The surface that the binder covers on this target, an MPT63-like domain-containing protein from Mycobacterium, is built mostly from loops, together with a short helical turn and a few strand residues. Prolines, leucines and valines supply nonpolar patches, while serines, threonines and exposed backbone offer hydrogen bonds.

The target sequence is: MKFTKTAVKTAIGAAGIAAAAAFTAAPAIAIPSIQQFGTSAPIVSGPLVTAYTVHNLEPTDMTIPGYTPQGQLWQAEVTAVANSGTVTPLVSSFNARTPTGQNYRVVNNVPAPAGINPAPIPQGEQTNGKIFFDVTGAPPNGVVYNDGVQDVLIWTNNA

The starting design is a helical minibinder of 63 residues: IIEEVNEIREKLRPYEDEILNMTPDEIYQFLKDFVDKFPLPDGVKDIILDNLFLYYLWKKAEQ

A model of the two together, with the target as the first chain:
């Protein structure tokens, strides 16, 4: 510890190379789980397990007070089940995705009508509601859960 | 990431009444400064920030 300043600079350089070599195992398991709409799929975070079901993805004529769409609003119905522990439904992890890989982020800067409540869900309980996407380009055909590092779950009719 | 959201929300609980009296822009900036202090990947911090922002906007609407 007392030599950390000098040793850290040298060790960081070498550790960076070693860390890149250790990364080879991750690509073999980095494929998201793909399922059809209406299928429940788990997100595991240590001892916590949330089961998500994305039921559909469709255009909507609903308006969101406080939000002015740039394109066409689309909606998805989502159920989140607290299978293990008290979980938080991570609304901000959802994207709508086109067949060519374009993403539309979930509308997450206003509380939406009939929207899924982002409050904690006690174990054994569930919540459901809508999430919304502002589709400014090609129509999406899937909903993606991304954990901030990688795509983990995809719901689509083409699975 | 769910464990981290739960932890950060608990650490925010003493500030909750103050946060609920802020404007949405003030809430976002407060949360961003708070979350930025955690040693997490940038993409993970972005998801946590946006989810907590929505959480407090929802609570304001319930008042």
């Amino acid at each position: 510890m007392k030599f950390t300043k000098t040793a850290v600079k040298t060790a960081i350089g070498a550790a960076g190379i070693a860390a890149a070599a250790a990364f080879t195992a991750a690509p073999a398991i980095a494929i998201p789980s793909i399922q059809q709409f209406g299928t429940s799929a788990p997100i595991v975070s240590g001892p916590l397990v949330t089961a998500y079901t994305v039921h559909n993805l469709e255009p909507t004529d609903m308006t969101i007070p406080g939000y002015t769409p740039q394109g066409q609003l689309w909606q998805a119905e989502v159920t989140a089940v607290a299978n293990s522990g008290t979980v938080t439904p991570l609304v901000s992890s959802f994207n709508a995705r086109t067949p060519t890989g374009q993403n539309y982020r979930v509308v997450n800067n206003v509380p939406a009508p009939a929207g899924i409540n982002p409050a904690p869900i006690p174990q054994g309980e569930q919540t459901n509601g809508k999430i919304f996407f502002d589709v400014t380009g090609a129509p999406p055909n899937g909903v993606v859960y991304n954990d901030g590092v990688q795509d983990v779950l995809i719901w689509t009719n083409n699975a | 990431i769910i464990e981290e959201v739960n932890e950060i929300r608990e650490k925010l609980r003493p500030y909750e009444d103050e946060i609920l009296n802020m404007t949405p822009d003030e809430i976002y900036q407060f949360l961003k400064d708070f979350v930025d202090k955690f040693p997490l990947p940038d993409g993970v911090k972005d998801i946590i920030l946006d989810n907590l922002f929505l959480y407090y906007l929802w609570k304001k609407a319930e008042q």

Every structure and outcome here is computed, and none has been measured in a binding experiment.

The binder's N-terminus and first helix lie against the target's Ser45, Leu48 and the stretch from Thr86 to Leu90. Its third helix runs from the target's Asp147 and Gly148, past the turn at Val91 to Ser93, to the loop spanning Asn108 to Pro120. Each step mutates the running best, initially the starting design, and its mutations are carried forward only if the variant comes out ahead.

The first step, F53L in the third helix, comes out behind in the prediction. Leucine still meets the target's Asn109, as phenylalanine does, but may cover the flat amide less well than a ring. Nearby, the binder's Asn51 moves its hydrogen bond from the backbone of target Val91 to that of Pro89.

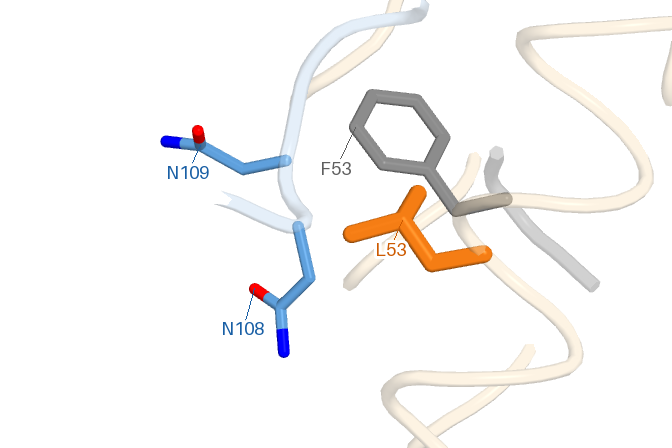
F53L, with the old side chain in gray, the new one in orange and the target's Asn108 and Asn109 in blue. Only one of the repeated predictions is pictured each time, with dashes for its possible hydrogen bonds; the discussion ignores those that don't recur across predictions.

N51F, in the same helix, is predicted to destabilize the complex severely. The binder's asparagine rests against target Leu90 and hydrogen bonds to the backbone of Val91, whereas the variant cannot be placed reliably on the target. A phenyl ring has no polar group to offer that backbone and may also be too bulky.

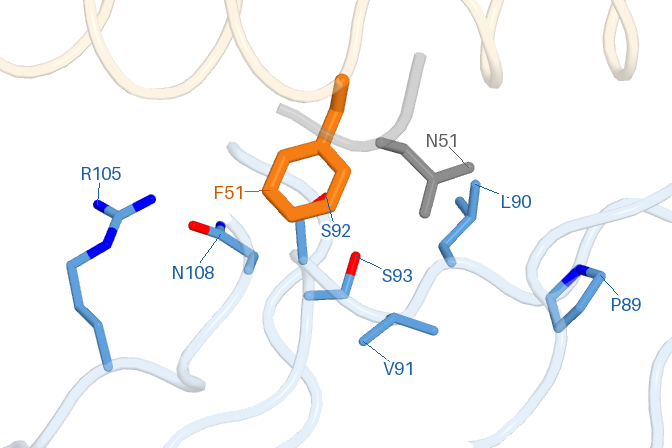
N51F laid onto the earlier design's pose, near the target's Pro89, Leu90, Val91 and Ser92.

With A61S, near the C-terminus, the design falls behind in the prediction. Alanine and serine both merely graze the target's Pro111, but the binder's Trp58 loses its contact with that proline, and its Tyr55 parts from target Pro118. Serine favors helices less than alanine does and may unsettle these aromatic neighbors.

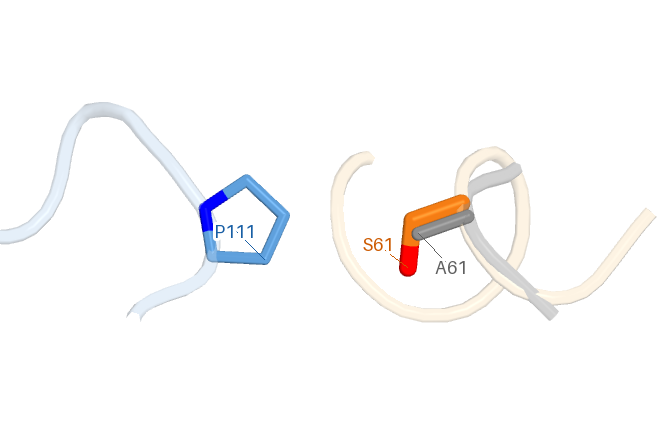
A61S beside the target's Pro111.

Combining R9I, I47Q, N51I and E62T leaves the variant far behind in the prediction, with no dependable binding geometry. The new isoleucines cannot reproduce the side-chain hydrogen bonds from binder Arg9 to target Thr88 and from binder Asn51 to target Val91. These losses are plausible causes, but the step does not separate the four mutations.

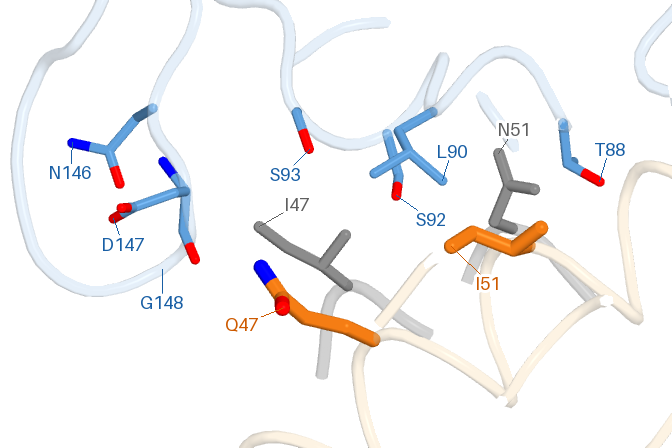
I47Q and N51I near the target's Thr88, Leu90, Ser92, Ser93 and Asp147.

R9E, F53D, Y55F and E62D together are predicted to destabilize the complex greatly, and no trustworthy placement emerges. The set reverses a charge beside the target's Thr88, replaces the ring at target Asn109 with a carboxylate, removes a hydroxyl near target Pro118 and shortens a peripheral acid. Burying new charges could be costly, though no single mutation can be blamed.

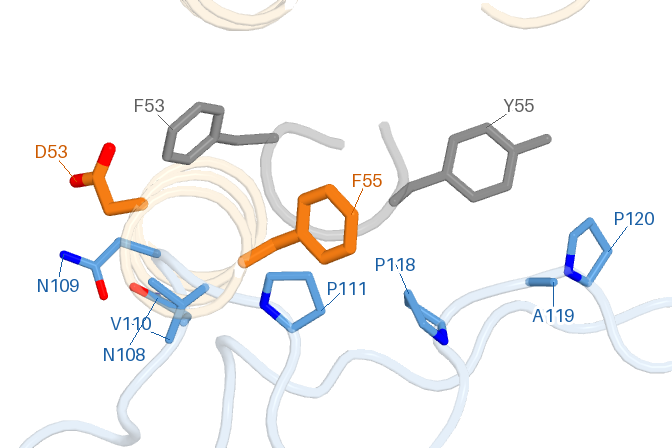
Y55F and F53D laid onto the earlier design's pose, near the target's Asn109, Pro118 and Ala119.

On its own, I47Q comes out behind in the prediction. Isoleucine at this third-helix position covers the target's Ser93, Asp147 and Gly148. Glutamine gains a hydrogen bond to Ser93 but leaves Asp147, and the binder's Leu54 and Tyr55 both lose touch with target Pro118. The new polar bond apparently does not repay the lost packing.

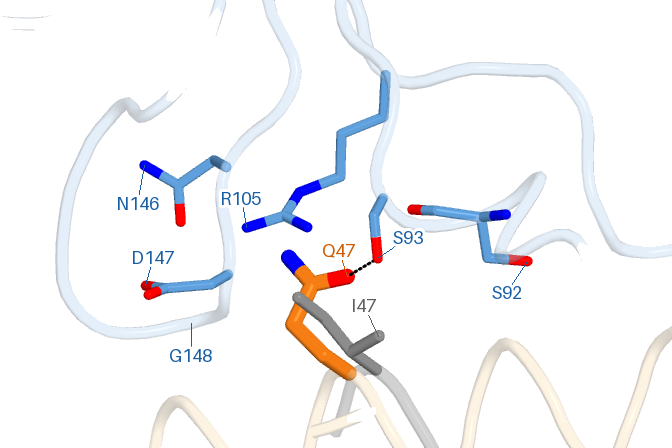
I47Q among the target's Ser92, Ser93, Asp147 and Gly148.

N51H is predicted to stabilize the complex and joins the running best. Histidine gives up the hydrogen bond to the target's Val91 backbone, but reaches beyond Leu90 to Thr88 and Pro118. This wider coverage may outweigh the contacts that binder Val5 and Asn6 lose with target Thr88. The contrast with phenylalanine suggests that a ring suits this site only if it is small and polar.

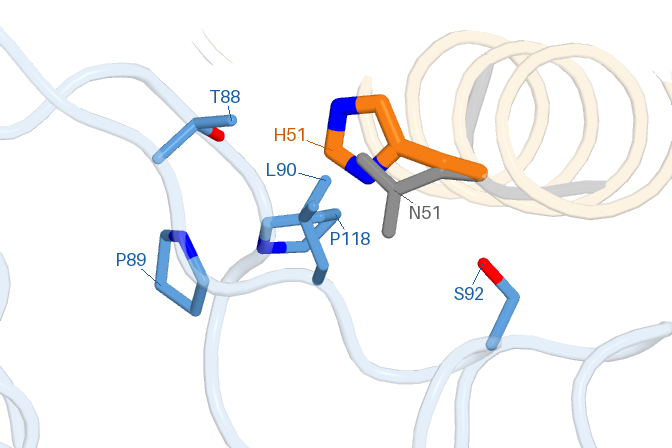
N51H, with the old binder laid onto the new pose, near the target's Thr88, Leu90 and Pro118.

At the N-terminus, I1M comes out far ahead in the prediction and is carried forward. Methionine keeps the backbone hydrogen bond to the target's Ser45 and the contact with Leu90, and extends to Asp147. The binder's Val5 and Asn6 also recover their contacts with target Thr88. A long, flexible side chain seems to fit this space in a way that lets the first helix settle.

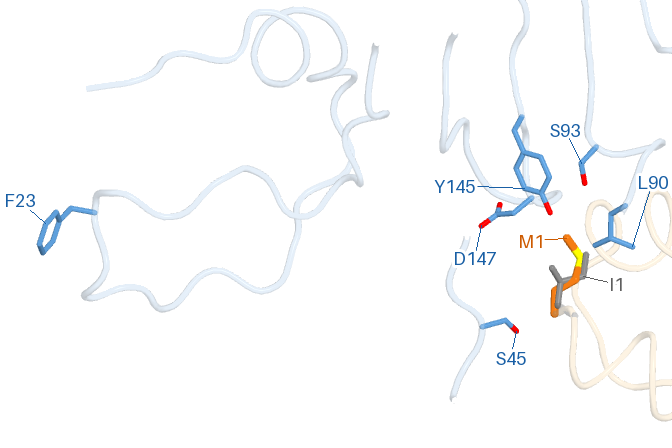
I1M among the target's Ser45, Leu90, Tyr145 and Asp147.

Next door, I2V leaves the prediction essentially unchanged and is not kept. Valine, shorter by one carbon, retains the target's Ser45, Leu48 and Val87 but no longer reaches Leu90. The backbone of binder Glu3 gains a hydrogen bond to target Ser45, which may offset that loss.

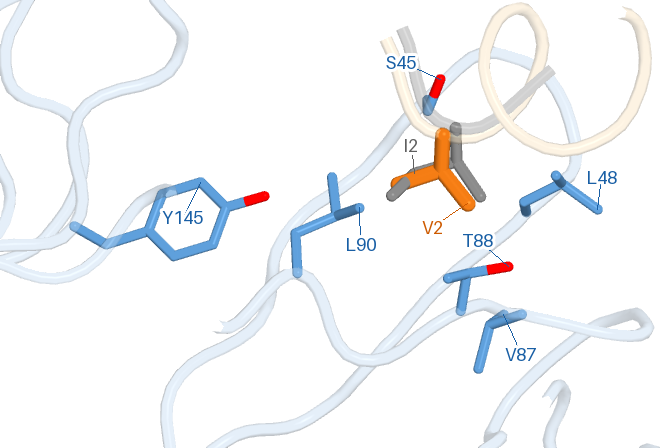
I2V near the target's Ser45, Leu48, Val87 and Leu90.

D46E, in the third helix, comes out level with the running best and is set aside. Aspartate has no lasting partner on the target, while the longer glutamate forms a salt bridge with target Arg105. Surface ion pairs often yield little, since water already solvates both charges well, and that may apply here.

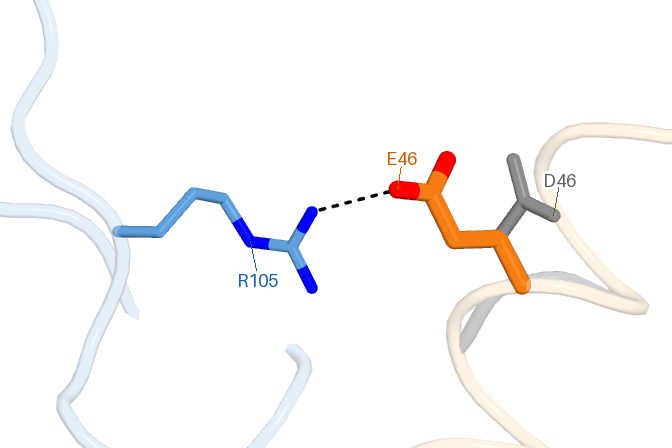
D46E beside the target's Arg105.

When I2V, P41K, D46E and H51N are made together, the design comes out ahead in the prediction, and all four enter the running best. The restored Asn51 now hydrogen bonds to the target backbone at Pro89, Val91 and Ser92. Binder Glu46 pairs with target Arg105, and Lys41, in a binder loop, brushes target Val149. I2V and D46E are each neutral alone, H51N reverses an earlier gain and P41K has no separate test, so the credit belongs to the combination.

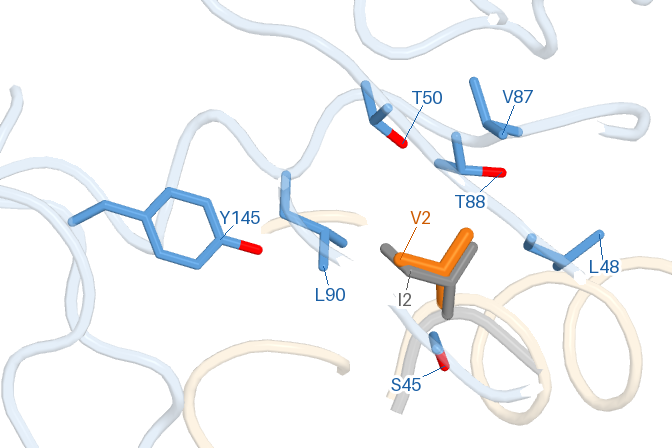
I2V, one mutation of the set, near the target's Ser45, Leu48, Thr50 and Val87.

L54M is predicted to destabilize the complex. Leucine in the third helix spans the target's Val91 and Pro118, whereas methionine keeps Val91 and trades Pro118 for Asn108. Bridging the helical turn and that proline may be what makes leucine useful.

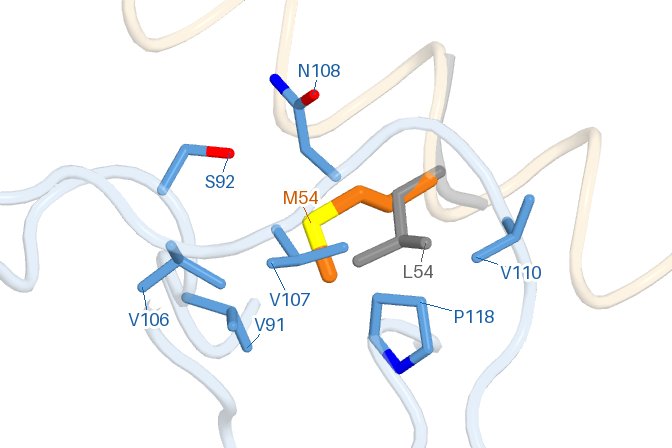
L54M among the target's Val91, Asn108 and Pro118.

The prediction puts E46F behind the running best. The ring lies against the target's Arg105 in place of the salt bridge, and binder Ile47 loses contact with target Asp147 and Gly148. Because aspartate does about as well as glutamate without any bridge, disturbance by the bulky ring is a likelier cause than the missing ion pair alone.

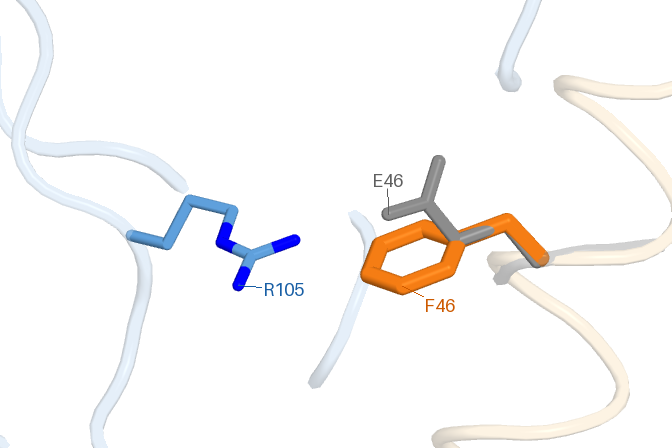
E46F next to the target's Arg105.

E4L, in the first helix, also comes out behind in the prediction. Glutamate only skims the target's Ser45, and leucine finds no regular partner, so the added nonpolar surface probably goes unused. Farther away, binder Asn51 loses hydrogen bonds to the backbone of target Pro89 and Ser92, a shift that the local contacts do not explain.

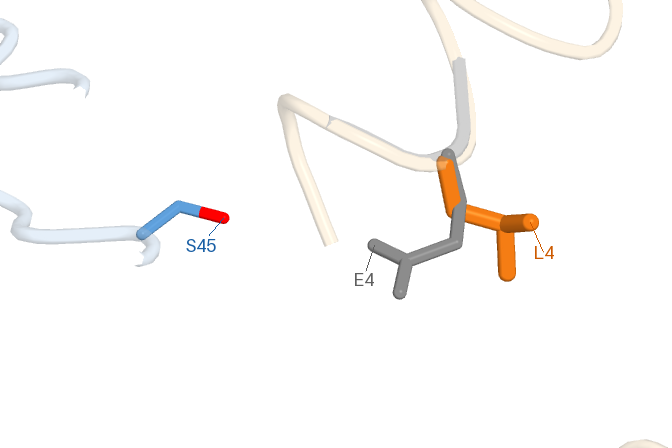
E4L near the target's Ser45.

R9M makes no appreciable difference to predicted stability, so arginine stays. Methionine gives up the hydrogen bond to the target's Thr88 but lies against both Thr88 and Pro120. The long aliphatic portion of the side chain may be enough at this first-helix position.

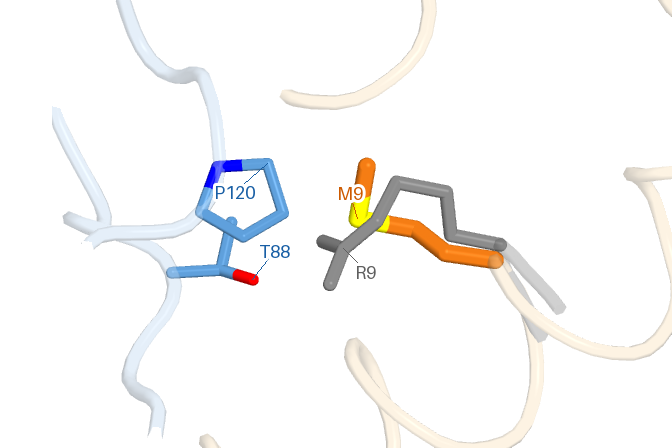
R9M beside the target's Thr88 and Pro120.

With L54I, the complex is predicted to be less stable. Isoleucine touches the target's Asn108, Val110, Pro111 and Pro118 but abandons Val91. Like methionine, it holds only one end of the span from Val91 to Pro118, which suggests that where this residue packs matters more than how many neighbors it has.

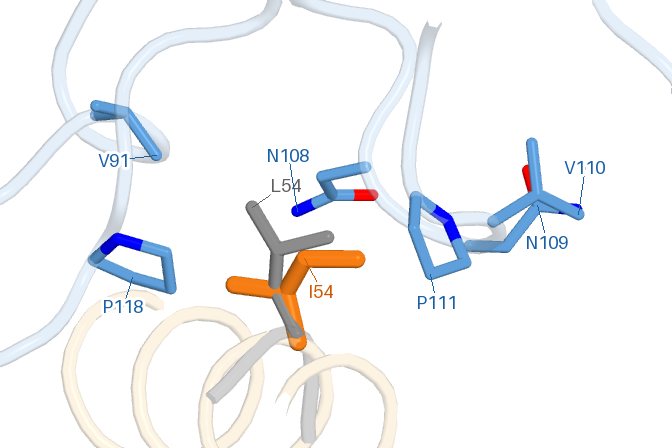
L54I among the target's Val91, Asn108, Val110, Pro111 and Pro118.

I47G falls behind in the prediction. Removing the side chain ends the contacts with the target's Ser92, Ser93, Asp147 and Gly148, and the binder's N-terminal backbone loses its hydrogen bonds to target Ser45. Glycine probably leaves a gap and loosens the helix, with effects that spread across the interface.

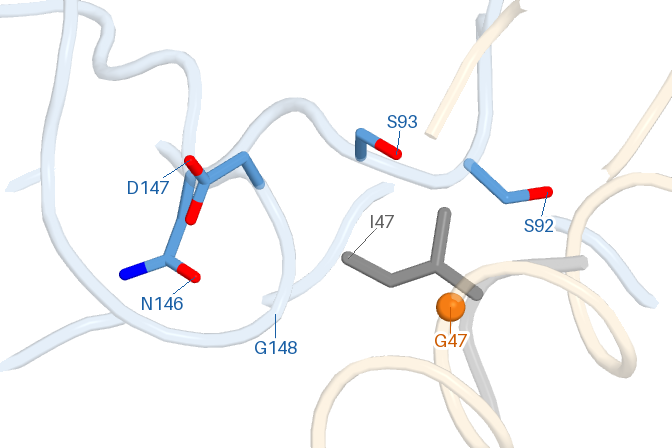
I47G near the target's Ser92, Ser93, Asp147 and Gly148.

M1F is predicted to destabilize the complex strongly. Phenylalanine keeps methionine's target partners, Ser45, Leu90 and Asp147, while binder Asn6 loses its hydrogen bond to target Thr88. The rigid ring may displace the first helix, though the contacts hardly account for so large an effect.

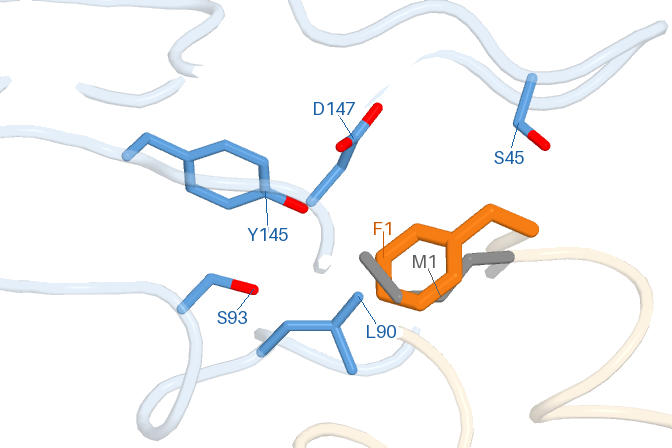
M1F among the target's Ser45, Leu90, Tyr145 and Asp147.

I47L comes out behind in the prediction. Leucine meets the same target residues as isoleucine, yet binder Asn51, a helical turn away, loses part of its hydrogen bonding to target Pro89 and Ser92. Moving the side-chain branch may alter how the helix sits, even though size and hydrophobicity are preserved.

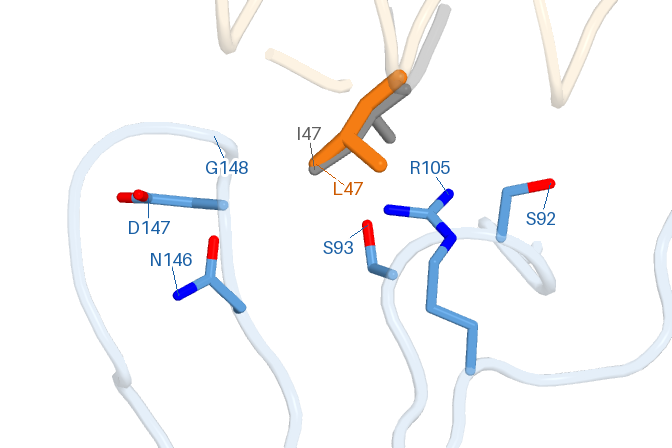
I47L among the target's Ser92, Ser93, Asp147 and Gly148.

The best design overall comes from the step combining I2V, P41K, D46E and H51N: MVEEVNEIREKLRPYEDEILNMTPDEIYQFLKDFVDKFPLKDGVKEIILDNLFLYYLWKKAEQ

It differs from the start by I1M, I2V, P41K and D46E, with position 51 back at asparagine. It comes out far ahead of the starting design in the prediction, and its interface is modelled with confidence.

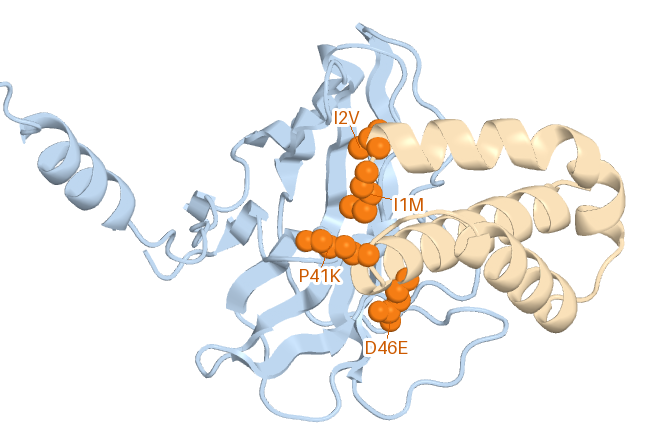
The final complex, with the target in pale blue, the binder in pale orange and the side chains that differ from the start as orange spheres.

The predictions favor a binder that holds this target with both its N-terminus and its third helix. Position 1 does best with flexible methionine between target Leu90 and Asp147, while the adjoining binder backbone bonds to target Ser45. Position 2 accepts valine or isoleucine, and position 9 a long side chain, either arginine or methionine. In the third helix, the preferences are isoleucine at 47, leucine at 54 to span target Val91 and Pro118, and phenylalanine over leucine at 53. Position 51 calls for a compact polar residue: asparagine to bond with the target backbone or, depending on its neighbors, histidine. The binder's Tyr55, Leu57 and Trp58 cover the target's proline-rich loop, though none is tested alone, and a salt bridge to target Arg105 appears optional.

The predictions disfavor phenylalanine at binder positions 1, 46 and 51, glycine or glutamine at 47, leucine at 4 and serine at 61. At positions 47 and 54 even an exchange between leucine and isoleucine is predicted to cost stability, so this surface appears to select nonpolar side chains by their shape.